# Minibinder design against a NIPSNAP domain-containing protein

The site on this alphaproteobacterial NIPSNAP domain-containing protein posed a mixed chemical problem. Nonpolar side chains, mostly on helices, lay beside arginines and acidic residues, so a binder had to cover a greasy surface while accommodating both kinds of charge.

Target sequence: MIFEWRSYDLSVGKAPEYLSLFSREGVQHATRHLPMGGYWLAESGPLNRIHHLWIYDSLAERDACRAGLAQETGWVEGFMPRGFPLIERQENRLMRLERGSDALERVAAGRLRTHPALAADAPLFAPGFMSLTLGAAPEGALAVWRVEQGENPGEILALSPGTPPAPDGARAHQLLRALGVSPLS

Starting binder, 68 residues in three helices: SRRRRRRREEEEMQELYREMFRFFRENFPGGMLDYVDRMINASGRMSVEEQRERFDEFVEDFERRRRR

Co-folded model of the target and the binder:
């Protein structure tokens, strides 16, 4: 499996708008084609940043999924013209899993699920926090990846439940808030 | 007013992005999203006027190379 961690820097104050638009108007179009693993707001560190995870069997599947999404009218003509202008910069990391968990395994098994749009009155965010760690992994991480291509090749990226202390050698340690539509929350 | 000016600029930016998406979809259907990602990283912090100039230059260069 190949994991893609994507990070967007939004215009100042626009991350909640982008996330609401994605959850309530975009997610069903995106996930008809792309295998979503998770979607988060950074609550510490780079404060206008969001992160999202996609879970592919191969680079060939990634290419096919993205080509299919490019033909999805609700995405290309509906969501993208409203959401994408809010993005100032994007980064990606193509990663290999080094250590998983039952939670990650269940999300990966359901990766092809199409997600319905979040109801207008549902909370945008799931309760509680997760943590993103770069350069090292907390002992209780639910997933530890190695970046193979993209930003910071060779670096460890770890996702943890709650708010563990930063491990020795961490380059970054960010508090995350998952969207209600996020499989990993 | 500032509210009216801001709303007009947002509408202009959305229309520019629709033009850009149509162009990439028509000319690079297999890589459309990858070209969109590159354009955002090149110009996503620029004004709508600056982004339009960059896009128009890209289209002109693409058309020139295709004619050869």
């Amino acid at each position: 499996m190949i994991f893609e961690w994507r990070s967007y820097d939004l215009s100042v104050g626009k991350a909640p708008e982008y996330l609401s638009l994605f959850s309530r108007e975009g997610v069903q179009h995106a996930t008809r084609h792309l295998p979503m693993g998770g979607y988060w707001l950074a609550e510490s560190g780079p404060l206008n940043r969001i992160h999202h995870l996609w879970i592919y069997d191969s680079l060939a599947e990634r290419d096919a999924c993205r080509a299919g999404l490019a033909q999805e009218t609700g995405w290309v003509e509906g969501f993208m013209p409203r959401g994408f202008p809010l993005i100032e910069r994007q980064e990606n990391r193509l990663m290999r899993l080094e250590r998983g968990s039952d939670a990650l395994e269940r999300v990966a098994a359901g990766r092809l699920r199409t997600h319905p749009a979040l109801a207008a009155d549902a909370p945008l965010f799931a309760p509680g926090f997760m943590s993103l760690t770069l350069g090292a992994a907390p002992e209780g991480a639910l997933a530890v990846w190695r970046v193979e291509q993209g930003e910071n090749p060779g670096e460890i990226l770890a996702l943890s439940p709650g708010t563990p202390p930063a491990p020795d050698g961490a380059r970054a340690h960010q508090l995350l808030r998952a969207l209600g539509v996020s499989p990993l929350s | 007013s500032r509210r009216r000016r801001r709303r007009r600029e947002e509408e202009e930016m959305q229309e520019l992005y629709r033009e850009m998406f149509r162009f990439f979809r028509e000319n690079f259907p297999g890589g459309m999203l990858d070209y969109v990602d590159r354009m955002i990283n090149a110009s996503g912090r620029m004004s709508v006027e600056e982004q339009r100039e960059r896009f128009d230059e890209f289209v002109e260069d693409f058309e020139r190379r295709r004619r050869r």

All structures and binding effects here were computed, and only experiment could confirm them.

At the start, the binder's first two helices covered target Met80, Pro81, Phe84 and Pro85, while the second helix and following loop made polar contacts with target Arg6, Arg66, Glu88 and Gln90. Each variant was made from, and compared with, the best design so far, called the baseline. Residues belong to the binder unless marked as the target's.

## The nonpolar patch and its rim

Variant 1, with phenylalanine in place of Met32 and methionine in place of Leu33, was a better predicted binder and became the baseline. On the second helix, Phe32 kept the old contacts with target Ala70, Val76 and Met80. Met33 still touched target Leu69 and Met80 but exchanged Arg66 for Phe84. A broad ring beside a flexible chain may have fitted this nonpolar surface more closely, although neither mutation was tested alone.

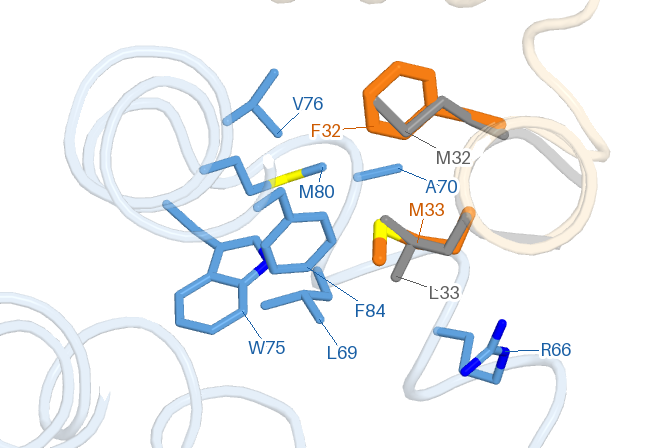
Phenylalanine in place of Met32 and methionine in place of Leu33 near target Leu69, Val76, Met80 and Phe84, with old side chains gray, new ones orange and target residues blue. These views use one predicted model apiece and draw its polar contacts as dashes; some don't hold up in repeat predictions, and the text doesn't count them.

Variant 2 put glutamate in place of Gln14, isoleucine in place of Arg25, and alanine in place of both Asp37 and Ile40. The set was expected to hurt badly, and no reliable complex emerged. Asp37 had formed salt bridges with target Arg6 and Arg66 and a hydrogen bond with Gln90, while Ile40 had rested on target Phe84, Ile87 and Gln90. Alanine offers no charge and little reach, so these losses seemed likelier causes than the lighter contacts of Gln14 and Arg25.

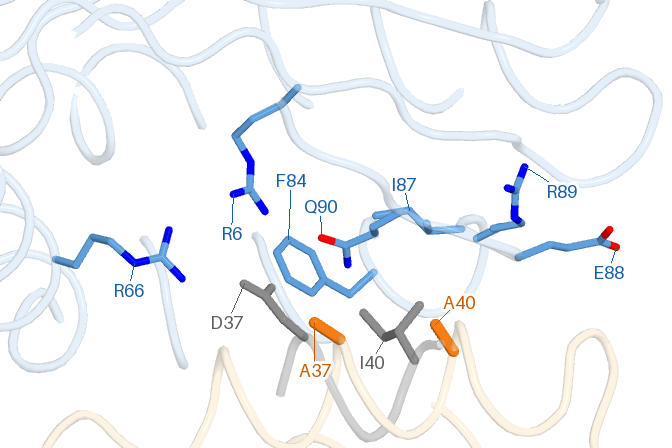
Alanine in place of Asp37 and Ile40, with target Arg6, Arg66, Phe84, Ile87 and Gln90.

Isoleucine in place of Gln14, alanine in place of Tyr35, leucine in place of Met39 and valine in place of Ile40 made variant 3 a poorer predicted binder. Ile14 touched target Pro81 as well as Arg82, and Val40 kept its predecessor's partners, so the contacts did not explain the decline. Positions 35 and 39 made no lasting target contact but might have supported the binder's fold.

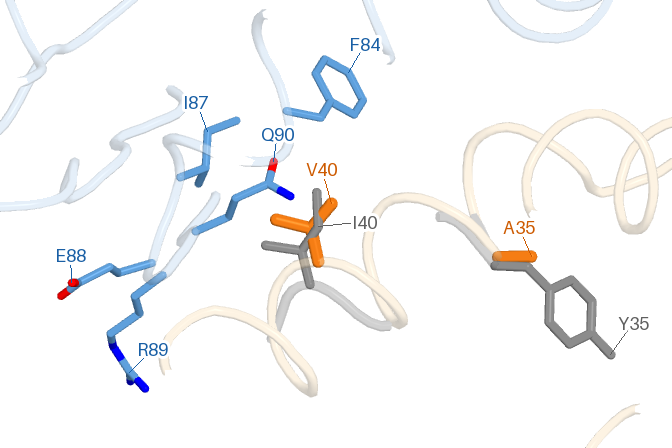
Valine in place of Ile40 and alanine in place of Tyr35, with target Phe84, Ile87 and Gln90.

Variant 4 combined leucine in place of Met13, isoleucine in place of Gln14, tyrosine in place of Met33 and arginine in place of Glu60, and was expected to hurt. Leu13 stayed on target Pro85, Ile14 again reached Pro81, and position 60 remained off the interface. Tyr33, however, left target Met80 and Phe84 for Arg66 and Ala70, perhaps because its rigid ring could not follow methionine's path. Salt bridges from Asp34 to target Arg66 and from Arg45 to target Glu88 also disappeared, although Arg22 gained one with target Glu77.

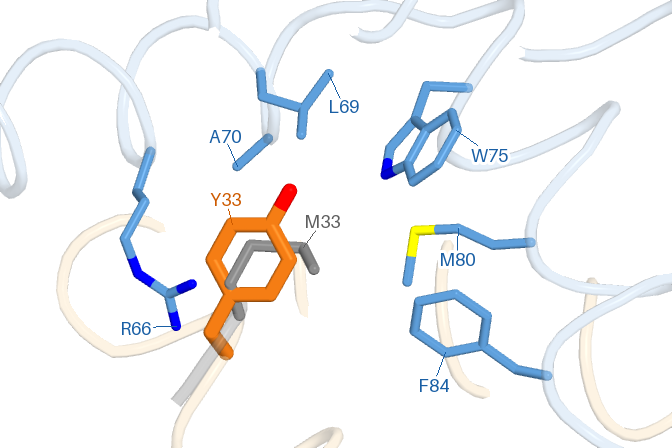
Tyrosine in place of Met33, with target Arg66, Leu69, Ala70, Met80 and Phe84.

## The first helix and the loop

With glutamine in place of Arg6, glycine in place of Glu10, asparagine in place of Tyr17 and tryptophan in place of Arg45, variant 5 was a far poorer predicted binder and could not be placed with confidence. It removed Tyr17's ring from target Phe84 and Pro85, along with the charges pairing Glu10 with target Lys14 and Arg45 with target Glu88. Glycine may also have loosened the helix. Any relief from removing the binder's Arg6 near target Lys14 was apparently insufficient.

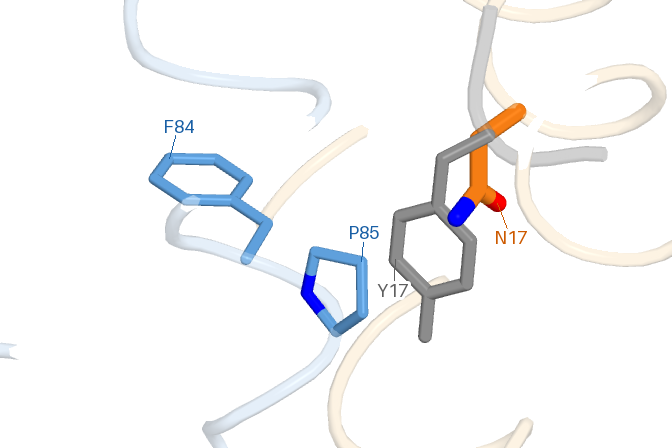
Asparagine in place of Tyr17, with target Phe84 and Pro85.

Methionine in place of Glu10 and serine in place of Gly44, together in variant 6, were expected to hurt. Met10 gave up the salt bridge with target Lys14 and only grazed Leu86. In the loop, Ser44 gained a hydrogen bond to the backbone of target Glu88, but neighboring Arg45 stopped packing against that residue. Serine may have restricted a turn that suited glycine.

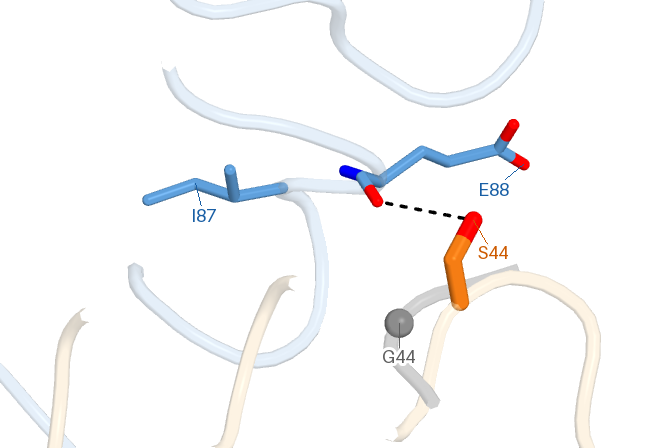
Serine in place of Gly44, beside target Ile87 and Glu88.

Variant 7 had asparagine in place of Ser47 and arginine in place of Gln51. It was a better predicted binder, and both mutations entered the baseline. Neither original residue had held a target contact, and Asn47 made none either. Arg51 reached from the third helix to hydrogen-bond with the backbone of target Pro85, while Asn41 gained contact with target Arg89. Arginine's length and hydrogen-bond donors offered a plausible explanation.

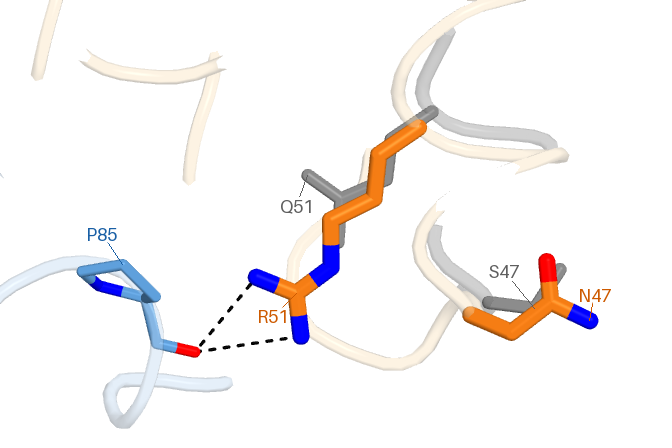
Arginine in place of Gln51 and asparagine in place of Ser47, with target Pro85.

Alanine in place of both Asp34 and Arg45 was expected to hurt severely, leaving variant 8 without a dependable binding geometry. Asp34 had paired with target Arg66, and Arg45 with target Asp9 and Glu88. At least one of these charged side chains appeared important, though the double mutation could not say which.

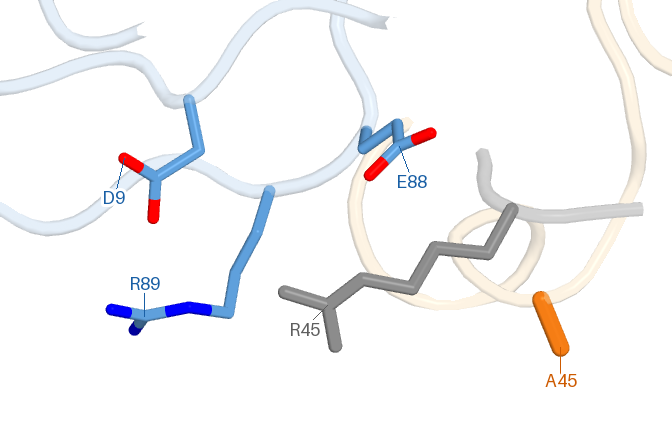
Alanine in place of Arg45, with target Asp9, Glu88 and Arg89.

Variant 9, with aspartate in place of Glu9 and arginine in place of Glu10, left predicted binding about unchanged and was not kept. Position 9 had no lasting target contact either way. Glu10 had only brushed target Lys14 in this baseline, so little attraction was lost, and Arg10 sat near that like charge without an evident penalty.

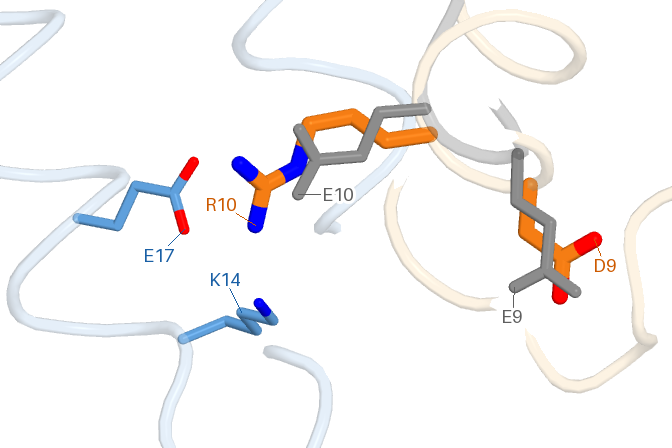
Arginine in place of Glu10 and aspartate in place of Glu9, with target Lys14 and Glu17.

Variant 10 brought together arginine in place of Glu10, isoleucine in place of Gln14, alanine in place of Val36 and isoleucine in place of Ser43. The combination was expected to help and became the baseline. This time Arg10 formed a salt bridge with target Glu17 and a hydrogen bond to the backbone of target Arg82, suggesting that its value depended on its neighbors. Ile14 kept the contacts with target Pro81 and Arg82, Ala36 largely withdrew from target Met80 and Phe84, and Ile43 stayed off the interface. Elsewhere, Asp37 added a backbone hydrogen bond with target Gln90, while Arg45 lost target Asp9.

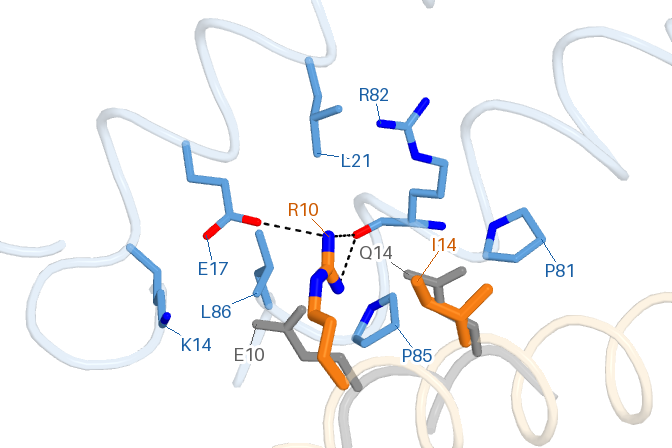
Arginine in place of Glu10 and isoleucine in place of Gln14, with target Glu17, Pro81 and Arg82.

## Around target Phe84 and Gln90

Isoleucine in place of Phe21, tyrosine in place of Asp37, glutamate in place of Asn41 and lysine in place of Arg51 made variant 11 a much poorer predicted binder. Tyr37 lay against target Phe84 and Gln90 but could not replace the salt bridges to target Arg6 and Arg66. Ile21 lost target Phe84, Glu41 kept its bond to target Gln90 but left Arg89, and the shorter Lys51 lost the bond to target Pro85. The damage was probably shared.

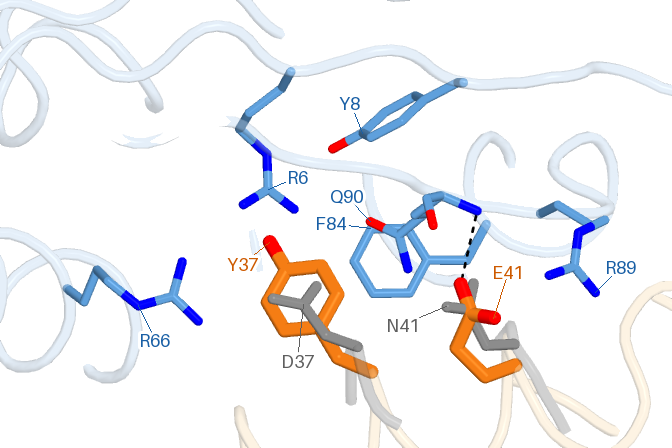
Tyrosine in place of Asp37 and glutamate in place of Asn41, with target Arg6, Arg66, Phe84 and Gln90.

Variant 12 carried phenylalanine in place of Arg10, valine in place of Arg25, leucine in place of Asp37 and lysine in place of Gly44, and was expected to hurt greatly. The nonpolar replacements removed salt bridges to target Glu17, Glu77, Arg6 and Arg66. The binder shifted, with Tyr17 and Ile40 leaving target Phe84. Lys44 paired with target Glu88 and bonded to the nearby backbone, but these gains apparently could not compensate.

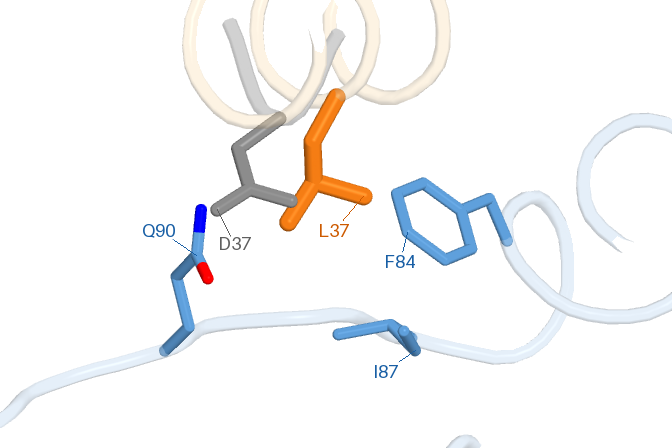
Leucine in place of Asp37 near target Phe84, Ile87 and Gln90, with the old binder laid onto the new pose.

In variant 13, histidine in place of Phe21, tyrosine in place of both Met33 and Ile40, and leucine in place of Gly44 gave a far poorer predicted binder. His21 and Tyr33 both lost target Phe84, and Tyr40 lost target Ile87, while His21 gained target Val76 and Leu44 leaned on target Glu88. Asp34 and Asp37 lost their salt bridges without being mutated, suggesting that the added bulk had unseated the second helix.

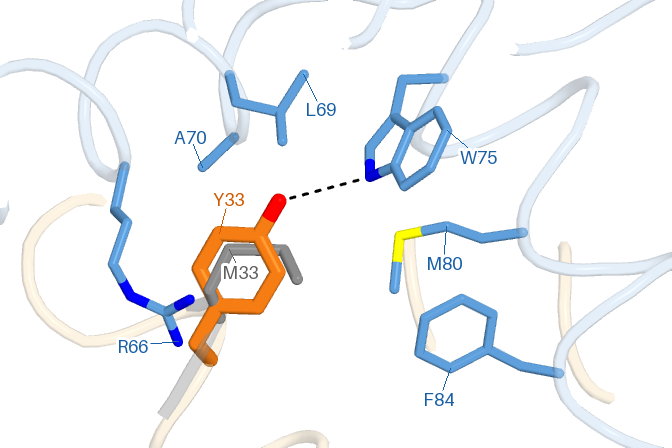
Tyrosine in place of Met33, among target Arg66, Leu69, Ala70, Met80 and Phe84.

Tyrosine in place of Phe21 and tryptophan in place of Phe32 were expected to hurt in variant 14. Trp32 kept the same partners, but Tyr21 and the unchanged Met33 both lost target Phe84. The larger, more polar rings may have crowded a patch that phenylalanine already filled.

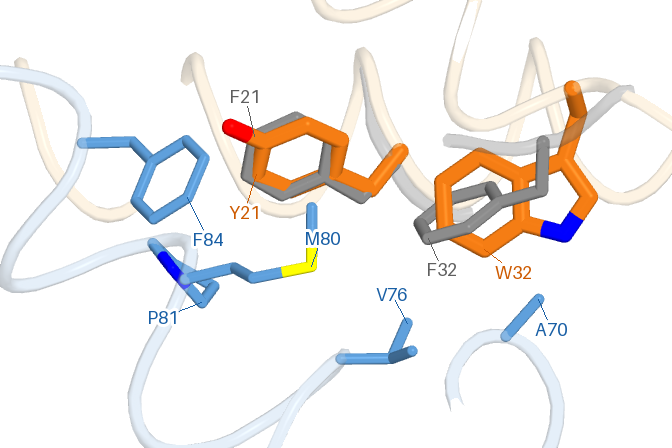
Tyrosine in place of Phe21 and tryptophan in place of Phe32, with target Val76, Met80, Pro81 and Phe84.

Variant 15, with leucine in place of both Met13 and Phe24, valine in place of Ile40 and tyrosine in place of Phe58, was a better predicted binder and was kept. Leu13 retained target Pro85, Val40 retained target Phe84 and Ile87, and positions 24 and 58 held no target contact. Arg45 regained target Asp9, while Met33 left target Phe84. These small shifts did not clearly explain the gain, which may have involved packing within the binder. Leu13 and Val40 had each appeared in a poorer variant, a reminder that a set's outcome does not judge each member.

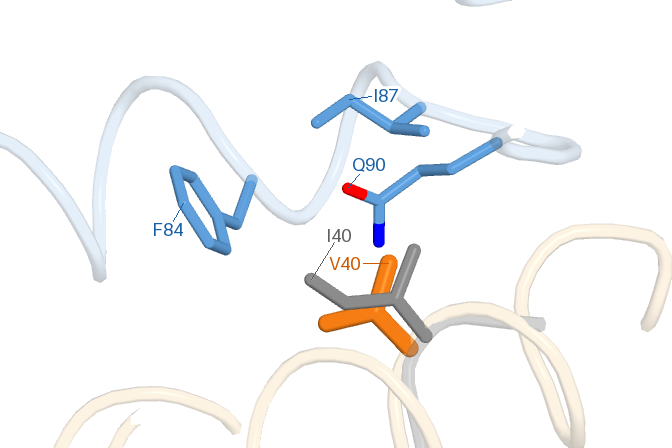
Valine in place of Ile40, with target Phe84, Ile87 and Gln90.

## The resulting complex

The best design was variant 15, which also carried the mutations of variants 1, 7 and 10. It was a far better predicted binder than the start, with a confidently modelled interface.

Final sequence: SRRRRRRREREELIELYREMFRFLRENFPGGFMDYADRMVNAIGRMNVEERRERFDEYVEDFERRRRR

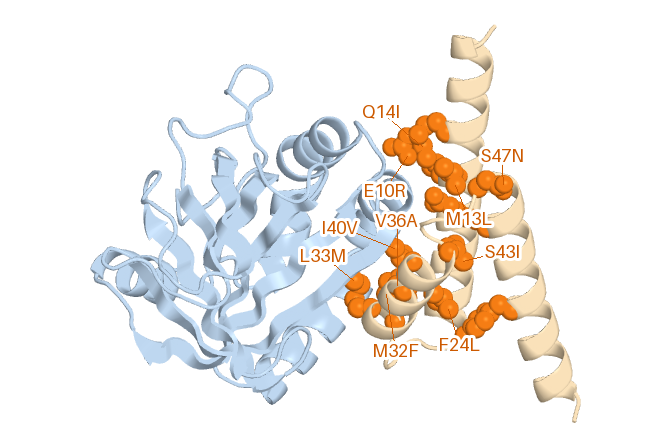
The final complex, with the target pale blue, the binder pale orange and side chains that differ from the start as orange spheres.

## What the target wants

The predictions favored closely fitted nonpolar side chains over target Val76, Met80, Pro81, Phe84, Pro85 and Ile87. These were aromatic rings at Tyr17, Phe21 and Phe32, flexible Met33, and aliphatic residues at 13, 14 and 40.

Around that patch they favored complementary charge: Asp37 facing target Arg6 and Arg66, Asp34 facing Arg66, and arginines at 10, 25 and 45 facing target Glu17, Glu77 and the Asp9–Glu88 pair, respectively. Asn41 and Arg51 added hydrogen bonds to the target backbone.

They disfavored variants that removed the charge at 37 or 45, replaced Phe21 or Gly44, or put tyrosine at 33 or 40. Since every variant changed several residues, these preferences rested on patterns across variants, and no single position's contribution was isolated.